The starting design is an 87-residue minibinder modelled against a bacterial GFA family protein.

Target sequence: MERGIRRRSGGEDMPGGHCLCGQLCFEARGAPRWVSYCHCASCRRHAASPVTCFVNFARDEVVFRGERTTFASSPEVTRSHCARCGTPIAYETAKRPQEIDLYLGAFDAPEAFEPQGHAFFEERIAWFDTRDELPRK

Starting binder sequence: GKEYYDWSANDYRNIIRHLREAPKIAPKYSLEELEEQIKLTERFIKELEKNLEYQEFKSEEHRKLAEEALKAAKKLLKLYKELKKAQ

Here is the predicted structure of the unmutated complex.
């Protein structure tokens, strides 16, 4: 059974997601600008996972509801999570200050967001592999 | 109604931090990166102006943070345009 979340009433999709406990949720307007795996050690540590995947939007297309805790992991990087349950939600960087990266795993329909590449591939855990031909950067 | 006008004080603090750090990084951008950031920053400024007009702020500090974010975004846009012109 497939549920259509890309219904275009007036030509607009509204993908969204939430944390494990549900108190922190987000909505995004339109299609993401890109979707990518990220192998960097800091992202793996923040998500406690062998790899991560981000869905990127313009910051002005994303609205949060609920309590979001932010952590400045460096002068230019902020990572955030649910204030109640700790679910990792977002990554933001001064390198792209009008953009936001949302963890794919927090989306209601994550299957809609197919990755287009692998970022920081040289930092990957050596036994972790995928069977795709996507660009490795 | 739309909920994109309801950014928290913490959202504004985080955005301000990034807008103020971005000038250190911007000189390394390619022309294509600058053009993209200019477009996004112009759109962001318009959204911040809408927030200042329409958002129901919870405190004076909350509103001041939105004003600060707008000021920082305008300053950054000026820098991006200057950098693009030099390329």
């Amino acid at each position: 059974m497939e549920r259509g979340i890309r219904r275009r009433s007036g030509g607009e999709d509204m993908p969204g997601g939430h944390c494990l406990c549900g108190q922190l949720c987000f909505e995004a307007r339109g299609a993401p600008r890109w979707v990518s795996y990220c192998h960097c050690a800091s992202c793996r540590r923040h998500a406690a996972s062998p790899v991560t995947c981000f869905v990127n939007f313009a910051r002005d297309e994303v609205v949060f509801r609920g309590e979001r805790t932010t952590f400045a992991s460096s002068p230019e990087v902020t990572r955030s999570h649910c204030a109640r349950c700790g679910t990792p939600i977002a990554y933001e960087t001064a390198k792209r200050p009008q953009e936001i990266d949302l963890y794919l795993g927090a989306f209601d329909a994550p299957e809609a967001f197919e990755p287009q590449g692998h970022a920081f591939f040289e930092e990957r855990i050596a036994w972790f592999d995928t069977r795709d031909e996507l660009p490795r950067k | 109604g739309k909920e994109y006008y309801d950014w928290s004080a913490n959202d504004y603090r985080n955005i301000i931090r990034h807008l103020r750090e971005a000038p250190k990084i911007a000189p390394k951008y390619s022309l294509e990166e600058l053009e993209e950031q200019i477009k996004l920053t112009e759109r962001f400024i318009k959204e911040l102006e809408k927030n200042l007009e329409y958002q129901e702020f919870k405190s004076e500090e909350h509103r001041k943070l939105a004003e600060e974010a707008l000021k920082a975004a305008k300053k950054l846009l000026k820098l991006y345009k200057e950098l693009k012109k030099a390329q």

Binder helix 1 lies along target residues 72–78 and 92–97, with D11 reaching target R59 and R68. Helix 2 runs past target R33, D60, E61, Q98 and E99. All structures here are computer models, and every effect on binding is a prediction from those models, not a measurement.

Each mutant is built on and compared with the template, the best design so far. Residues belong to the binder unless assigned to the target.

## Mutant 1: H18N/E21K

In helix 1, H18 nestles among target V77, T78, E92, T93, A94 and P97, hydrogen-bonding to T78 and the backbone of E76 and A94. E21 rests against target P75, E76 and A94. With H18N/E21K, the modelled interface deteriorates sharply. No reliable placement emerges; the smaller asparagine may underfill the histidine site, although the charge reversal could also contribute.

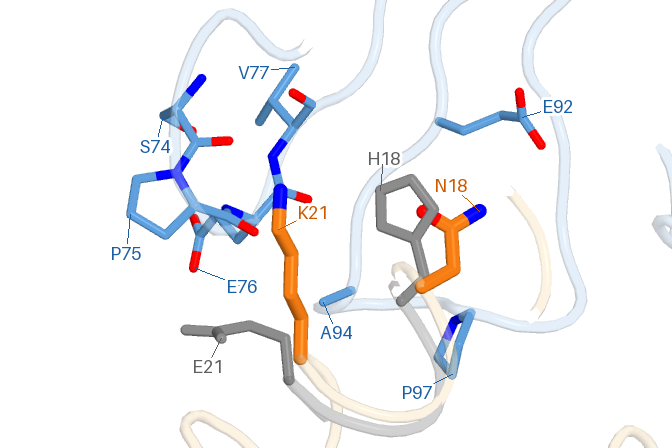
H18N/E21K overlaid on the template's pose near target E76, E92 and A94, with old side chains gray, new ones orange and target residues blue. Each close-up shows one of several predicted models, with close polar atoms joined by dashes; the text follows the consensus of the predictions, so the two can differ.

## Mutant 2: L40V/F44M

Both mutations lie in helix 2, where L40 contacts target Q98 and E99, and F44 contacts target Q98. The mutant underperforms badly in silico. V40 reaches only target Q98, while M44 touches target R59 and Q98. E47 gains a salt bridge to target R29, but I15 loses target R59. Reduced hydrophobic bulk around target Q98 may be responsible.

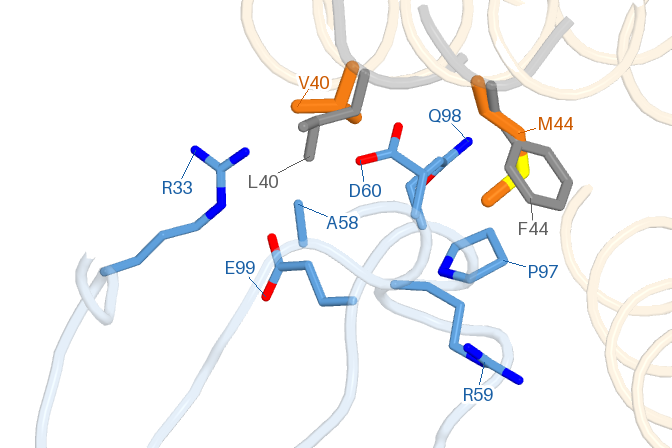
L40V/F44M beside target R59, Q98 and E99.

## Mutant 3: H18W/R43Y

This pair replaces H18, with its hydrogen bonds around target T78, and helix 2 residue R43, which forms salt bridges with target D60 and E61. The modelled interaction gets much weaker, leaving the binder's position uncertain. Tryptophan may be too large for the histidine site, and tyrosine cannot offset the acidic pair's charge.

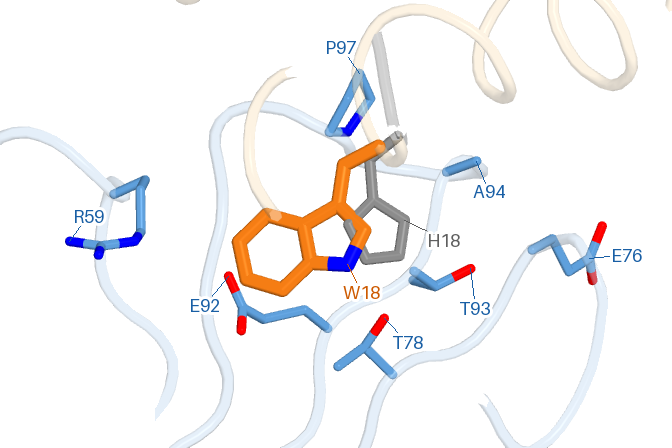
H18W on the template's pose, among target T78, E92 and A94.

## Mutant 4: W7Y/H18I

W7, in the N-terminal loop, lies against target D60, and H18 sits between target T78 and A94. Changing both causes a steep deterioration of the modelled interface, and no dependable pose is found. Isoleucine cannot make side-chain hydrogen bonds, a plausible cost, though the smaller ring at position 7 may also matter.

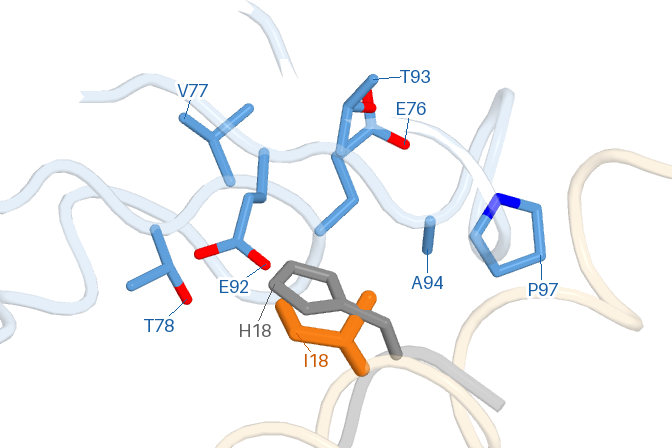
H18I superimposed on the template's pose, near target T78, E92 and A94.

## Mutant 5: E36L/F44L

On helix 2, E36 pairs with target R33 and F44 leans on target Q98. In silico, the double leucine mutant falls far short of the template. Its docking is unresolved, and the loss of the salt bridge cannot be separated from that of the aromatic ring.

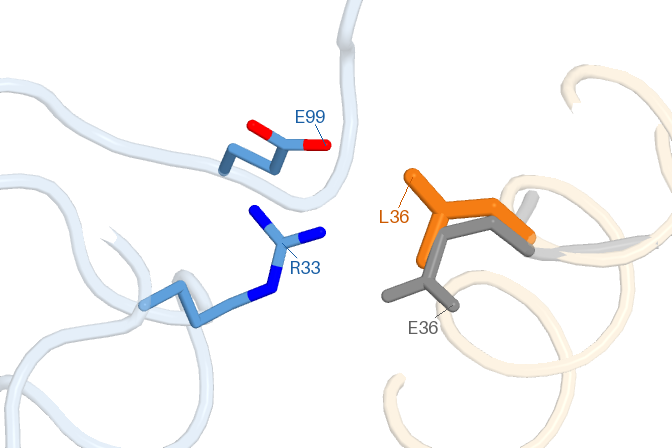
E36L on the template's pose, with target R33 and E99.

## Mutant 6: W7M

Here W7 alone changes, its indole against target D60 giving way to methionine. The modelled interaction weakens greatly, with no trustworthy pose. One modest contact hardly explains so large an effect; the broad, rigid ring may also help organize the binder's N-terminal loop.

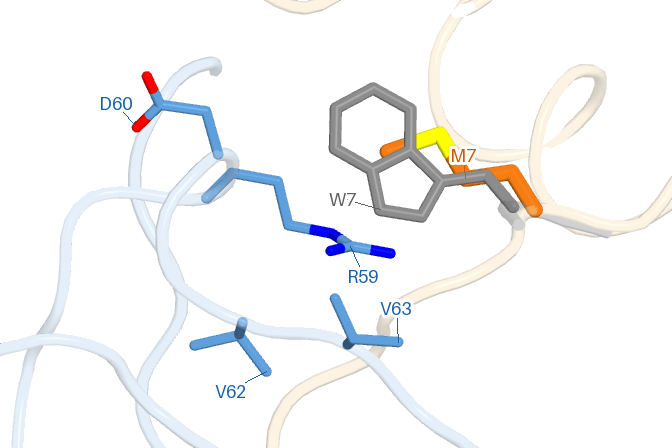
W7M overlaid on the template's pose, near target R59, D60 and V63.

## Mutant 7: E21D/F44K

E21D shortens the side chain lying against target P75, E76 and A94, while F44K puts a charge where a ring meets target Q98. This mutant underperforms by a wide margin in silico and has no well-defined binding mode. Either mutation could remove useful packing, with lysine the more drastic chemical change.

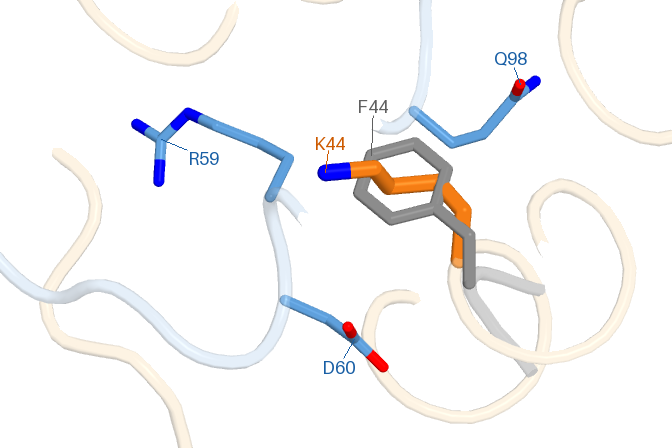
F44K on the template's pose, beside target R59, D60 and Q98.

## Mutant 8: D11Q

D11, in helix 1, forms salt bridges with target R59 and R68. On substitution with glutamine, the modelled interface deteriorates severely. The binder can no longer be placed with confidence, suggesting that the arginines need a negative partner that a longer, neutral amide cannot replace.

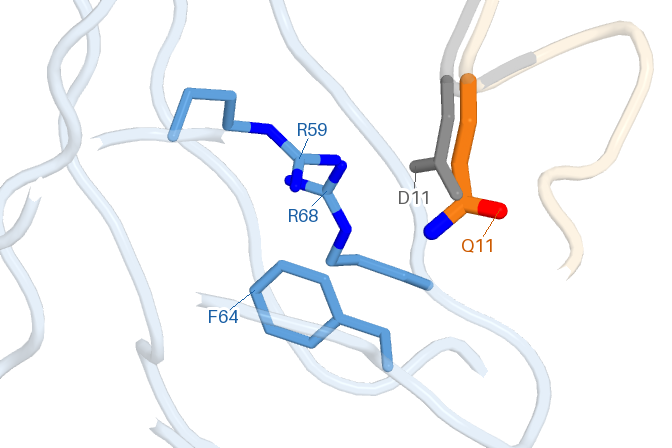
D11Q superimposed on the template's pose, with target R59, F64 and R68.

## Mutant 9: Y29Q/E47Q

Loop residue Y29 hydrogen-bonds to the backbone of target K95, and E47 in helix 2 sits against the like-charged target D60. With glutamine at both, the modelled interaction is far weaker and the pose indeterminate. Neutralizing E47 should ease repulsion, so lost bulk at position 29 is a possible cause, though neither mutation is tested alone.

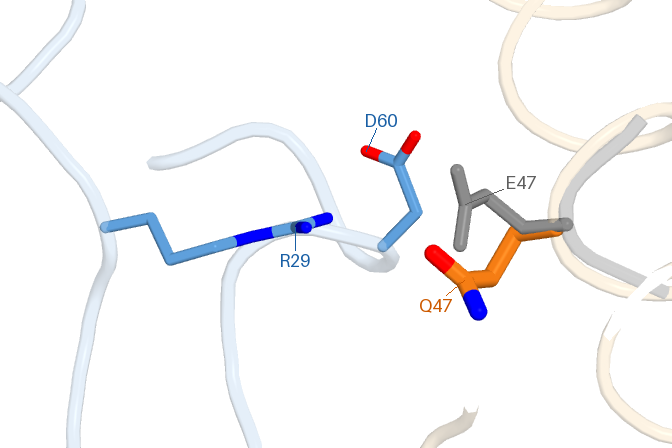
E47Q on the template's pose, near target R29 and D60.

## Mutant 10: E3D/H18E

E3, in the N-terminal loop, only grazes target R65, whereas H18 is closely surrounded by target residues including E92. The mutant underperforms heavily in silico, yielding no credible arrangement of the complex. A glutamate beside target E92 would plausibly be repelled, making H18E the likelier cause.

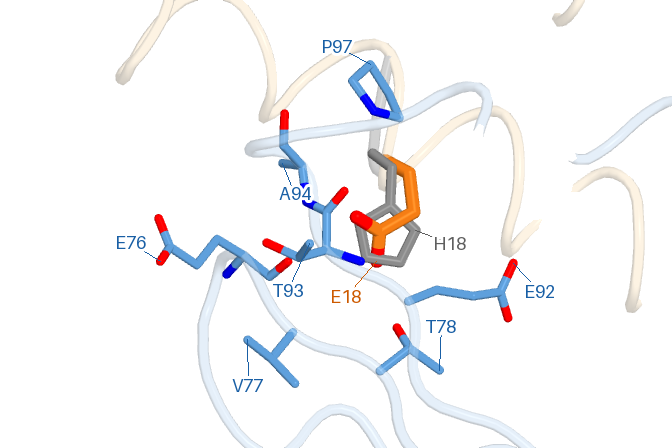
H18E overlaid on the template's pose, among target E76, T78 and E92.

## Mutant 11: Y5F/R43K

Loop residue Y5 has no consistent target contact, while R43 bridges to target D60 and E61. The modelled interface improves, and Y5F/R43K becomes the template. F5 now rests on target R29, which also gains a salt bridge from E47. K43 keeps both salt bridges and lies against target D60. Added packing with the positive charge preserved may explain the gain, but neither mutation can be credited individually.

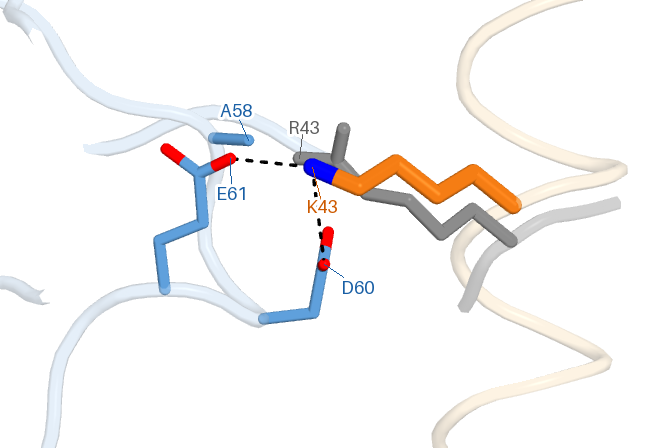
R43K beside target A58, D60 and E61.

## Mutant 12: L76I

L76, in helix 3, only brushes target P97 and Q98. With isoleucine there, the modelled interaction is essentially unchanged, so the template keeps leucine. I76 skims target Q98, and K43 adds packing against target E61. A conservative swap at the interface's margin apparently matters little.

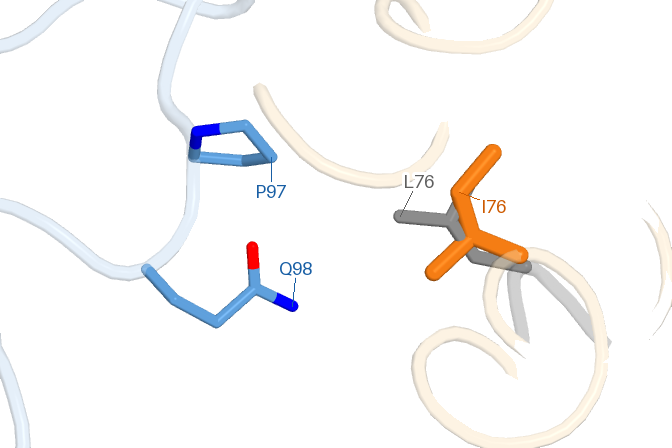
L76I near target P97 and Q98.

## Mutant 13: A22M

The methyl group of A22, in helix 1, meets target P97. Methionine at this position makes the modelled interface deteriorate markedly, and no convincing pose remains. There is probably too little room for a long side chain between the helix and this target loop.

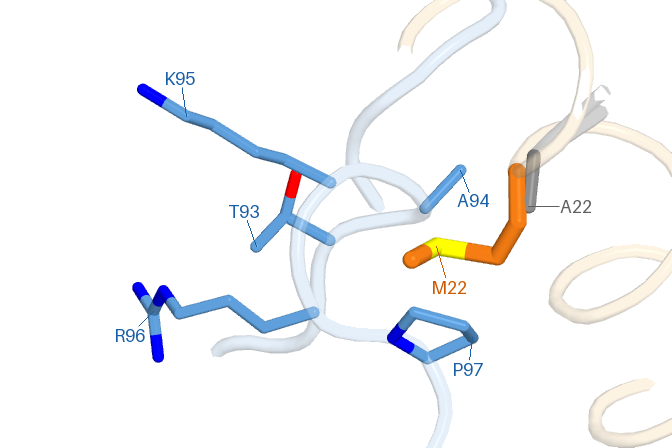
A22M on the template's pose, beside target A94, K95 and P97.

## Mutant 14: Q37D/L40D

In helix 2, Q37 hydrogen-bonds to target E99, and L40 contacts target Q98 and E99. Introducing aspartate at both makes the modelled interaction much weaker. The binder's placement becomes uncertain, plausibly because the new carboxylates repel target E99 while replacing a hydrogen-bond donor and a hydrophobic surface.

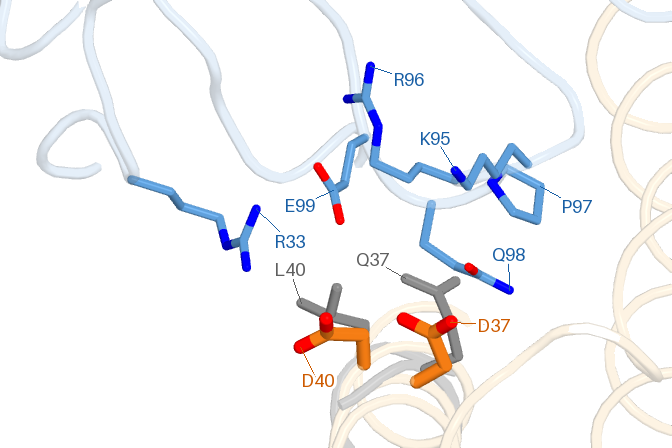
Q37D/L40D superimposed on the template's pose, near target R96, Q98 and E99.

## Mutant 15: E47F/L76V

E47 now pairs with target R29 but still sits against the acidic target D60, while L76 lies at the fringe near target P97 and Q98. E47F/L76V outperforms the template in silico and replaces it. F47 packs against target D60, giving up the salt bridge, and V76 has no persistent target contact. W7 loses its contact with target D60, as does L40 with target Q98. Replacing charge repulsion with aromatic packing is a plausible benefit, although L76V may contribute.

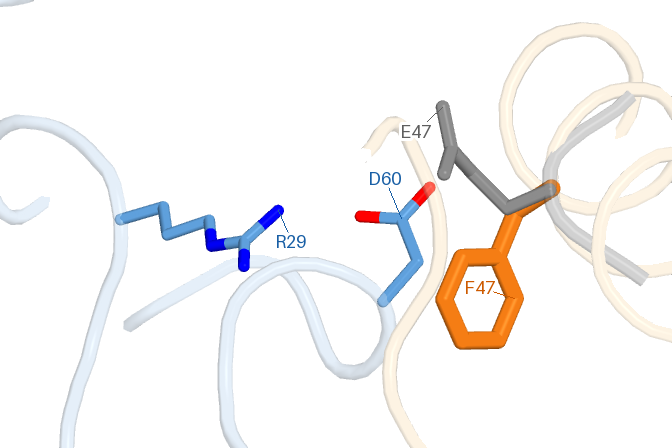
E47F with target R29 and D60.

## Mutant 16: Y29L

Y29, in the loop between helices 1 and 2, hydrogen-bonds to the backbone of target K95. With leucine, the modelled interaction gets stronger, and the mutation is carried forward. L29 lies against target K95, and packing appears between Q37 and target R96 and from L40 and T41 onto target Q98. N14 loses its contacts with target T78, and H18 its hydrogen bond to the target E76 backbone. A compact hydrophobic side chain may let helix 2 settle closer, outweighing these losses.

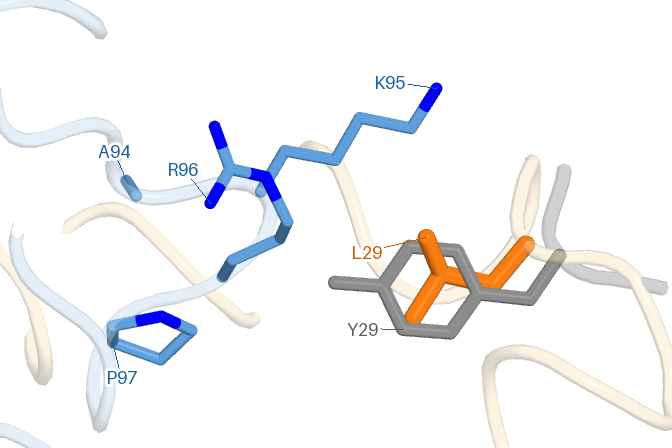
Y29L beside target A94, K95, R96 and P97.

## The final design

The best design overall is mutant 16, carrying Y5F/Y29L/R43K/E47F/L76V. It far outperforms the starting design in silico, and its interface is predicted with confidence.

Final binder sequence: GKEYFDWSANDYRNIIRHLREAPKIAPKLSLEELEEQIKLTEKFIKFLEKNLEYQEFKSEEHRKLAEEALKAAKKVLKLYKELKKAQ

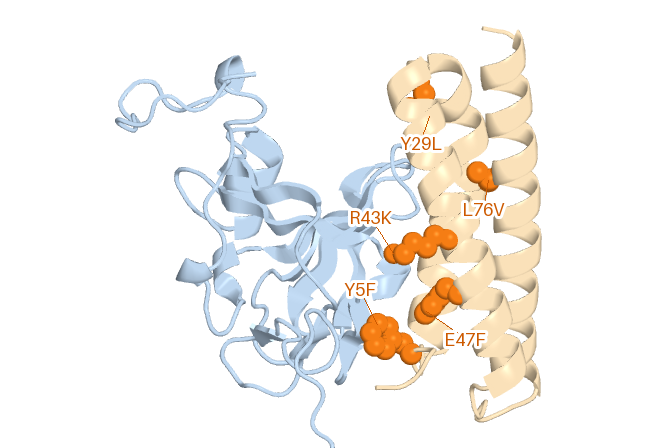
The final complex, with the target pale blue, the binder pale orange and side chains that differ from the start as orange spheres.

## What the target wants

On helix 1, the predictions favor an acid at position 11 for target R59 and R68, and histidine at 18, hydrogen-bonding to target T78 and the A94 backbone. Every H18 replacement fares far worse in the models, though always alongside another mutation. N14 and R17 supply further hydrogen bonds but are untested. Position 22 is best kept small, even though its contact with target P97 drops out of the final model. In the loops, tryptophan is preferred at 7, finally resting on target R59, and leucine at 29, against target K95.

On helix 2, where the evidence comes from paired mutations, the predictions favor E36 opposite target R33, a hydrogen-bond donor at 37 for target E99, and bulky hydrophobic residues at 40 and 44 over target Q98. Target D60 and E61 suit a positive charge at 43, with phenylalanine at 47 alongside. The models argue against neutralizing D11, replacing W7 with methionine, crowding target P97, or placing acids next to target D60, E92 or E99.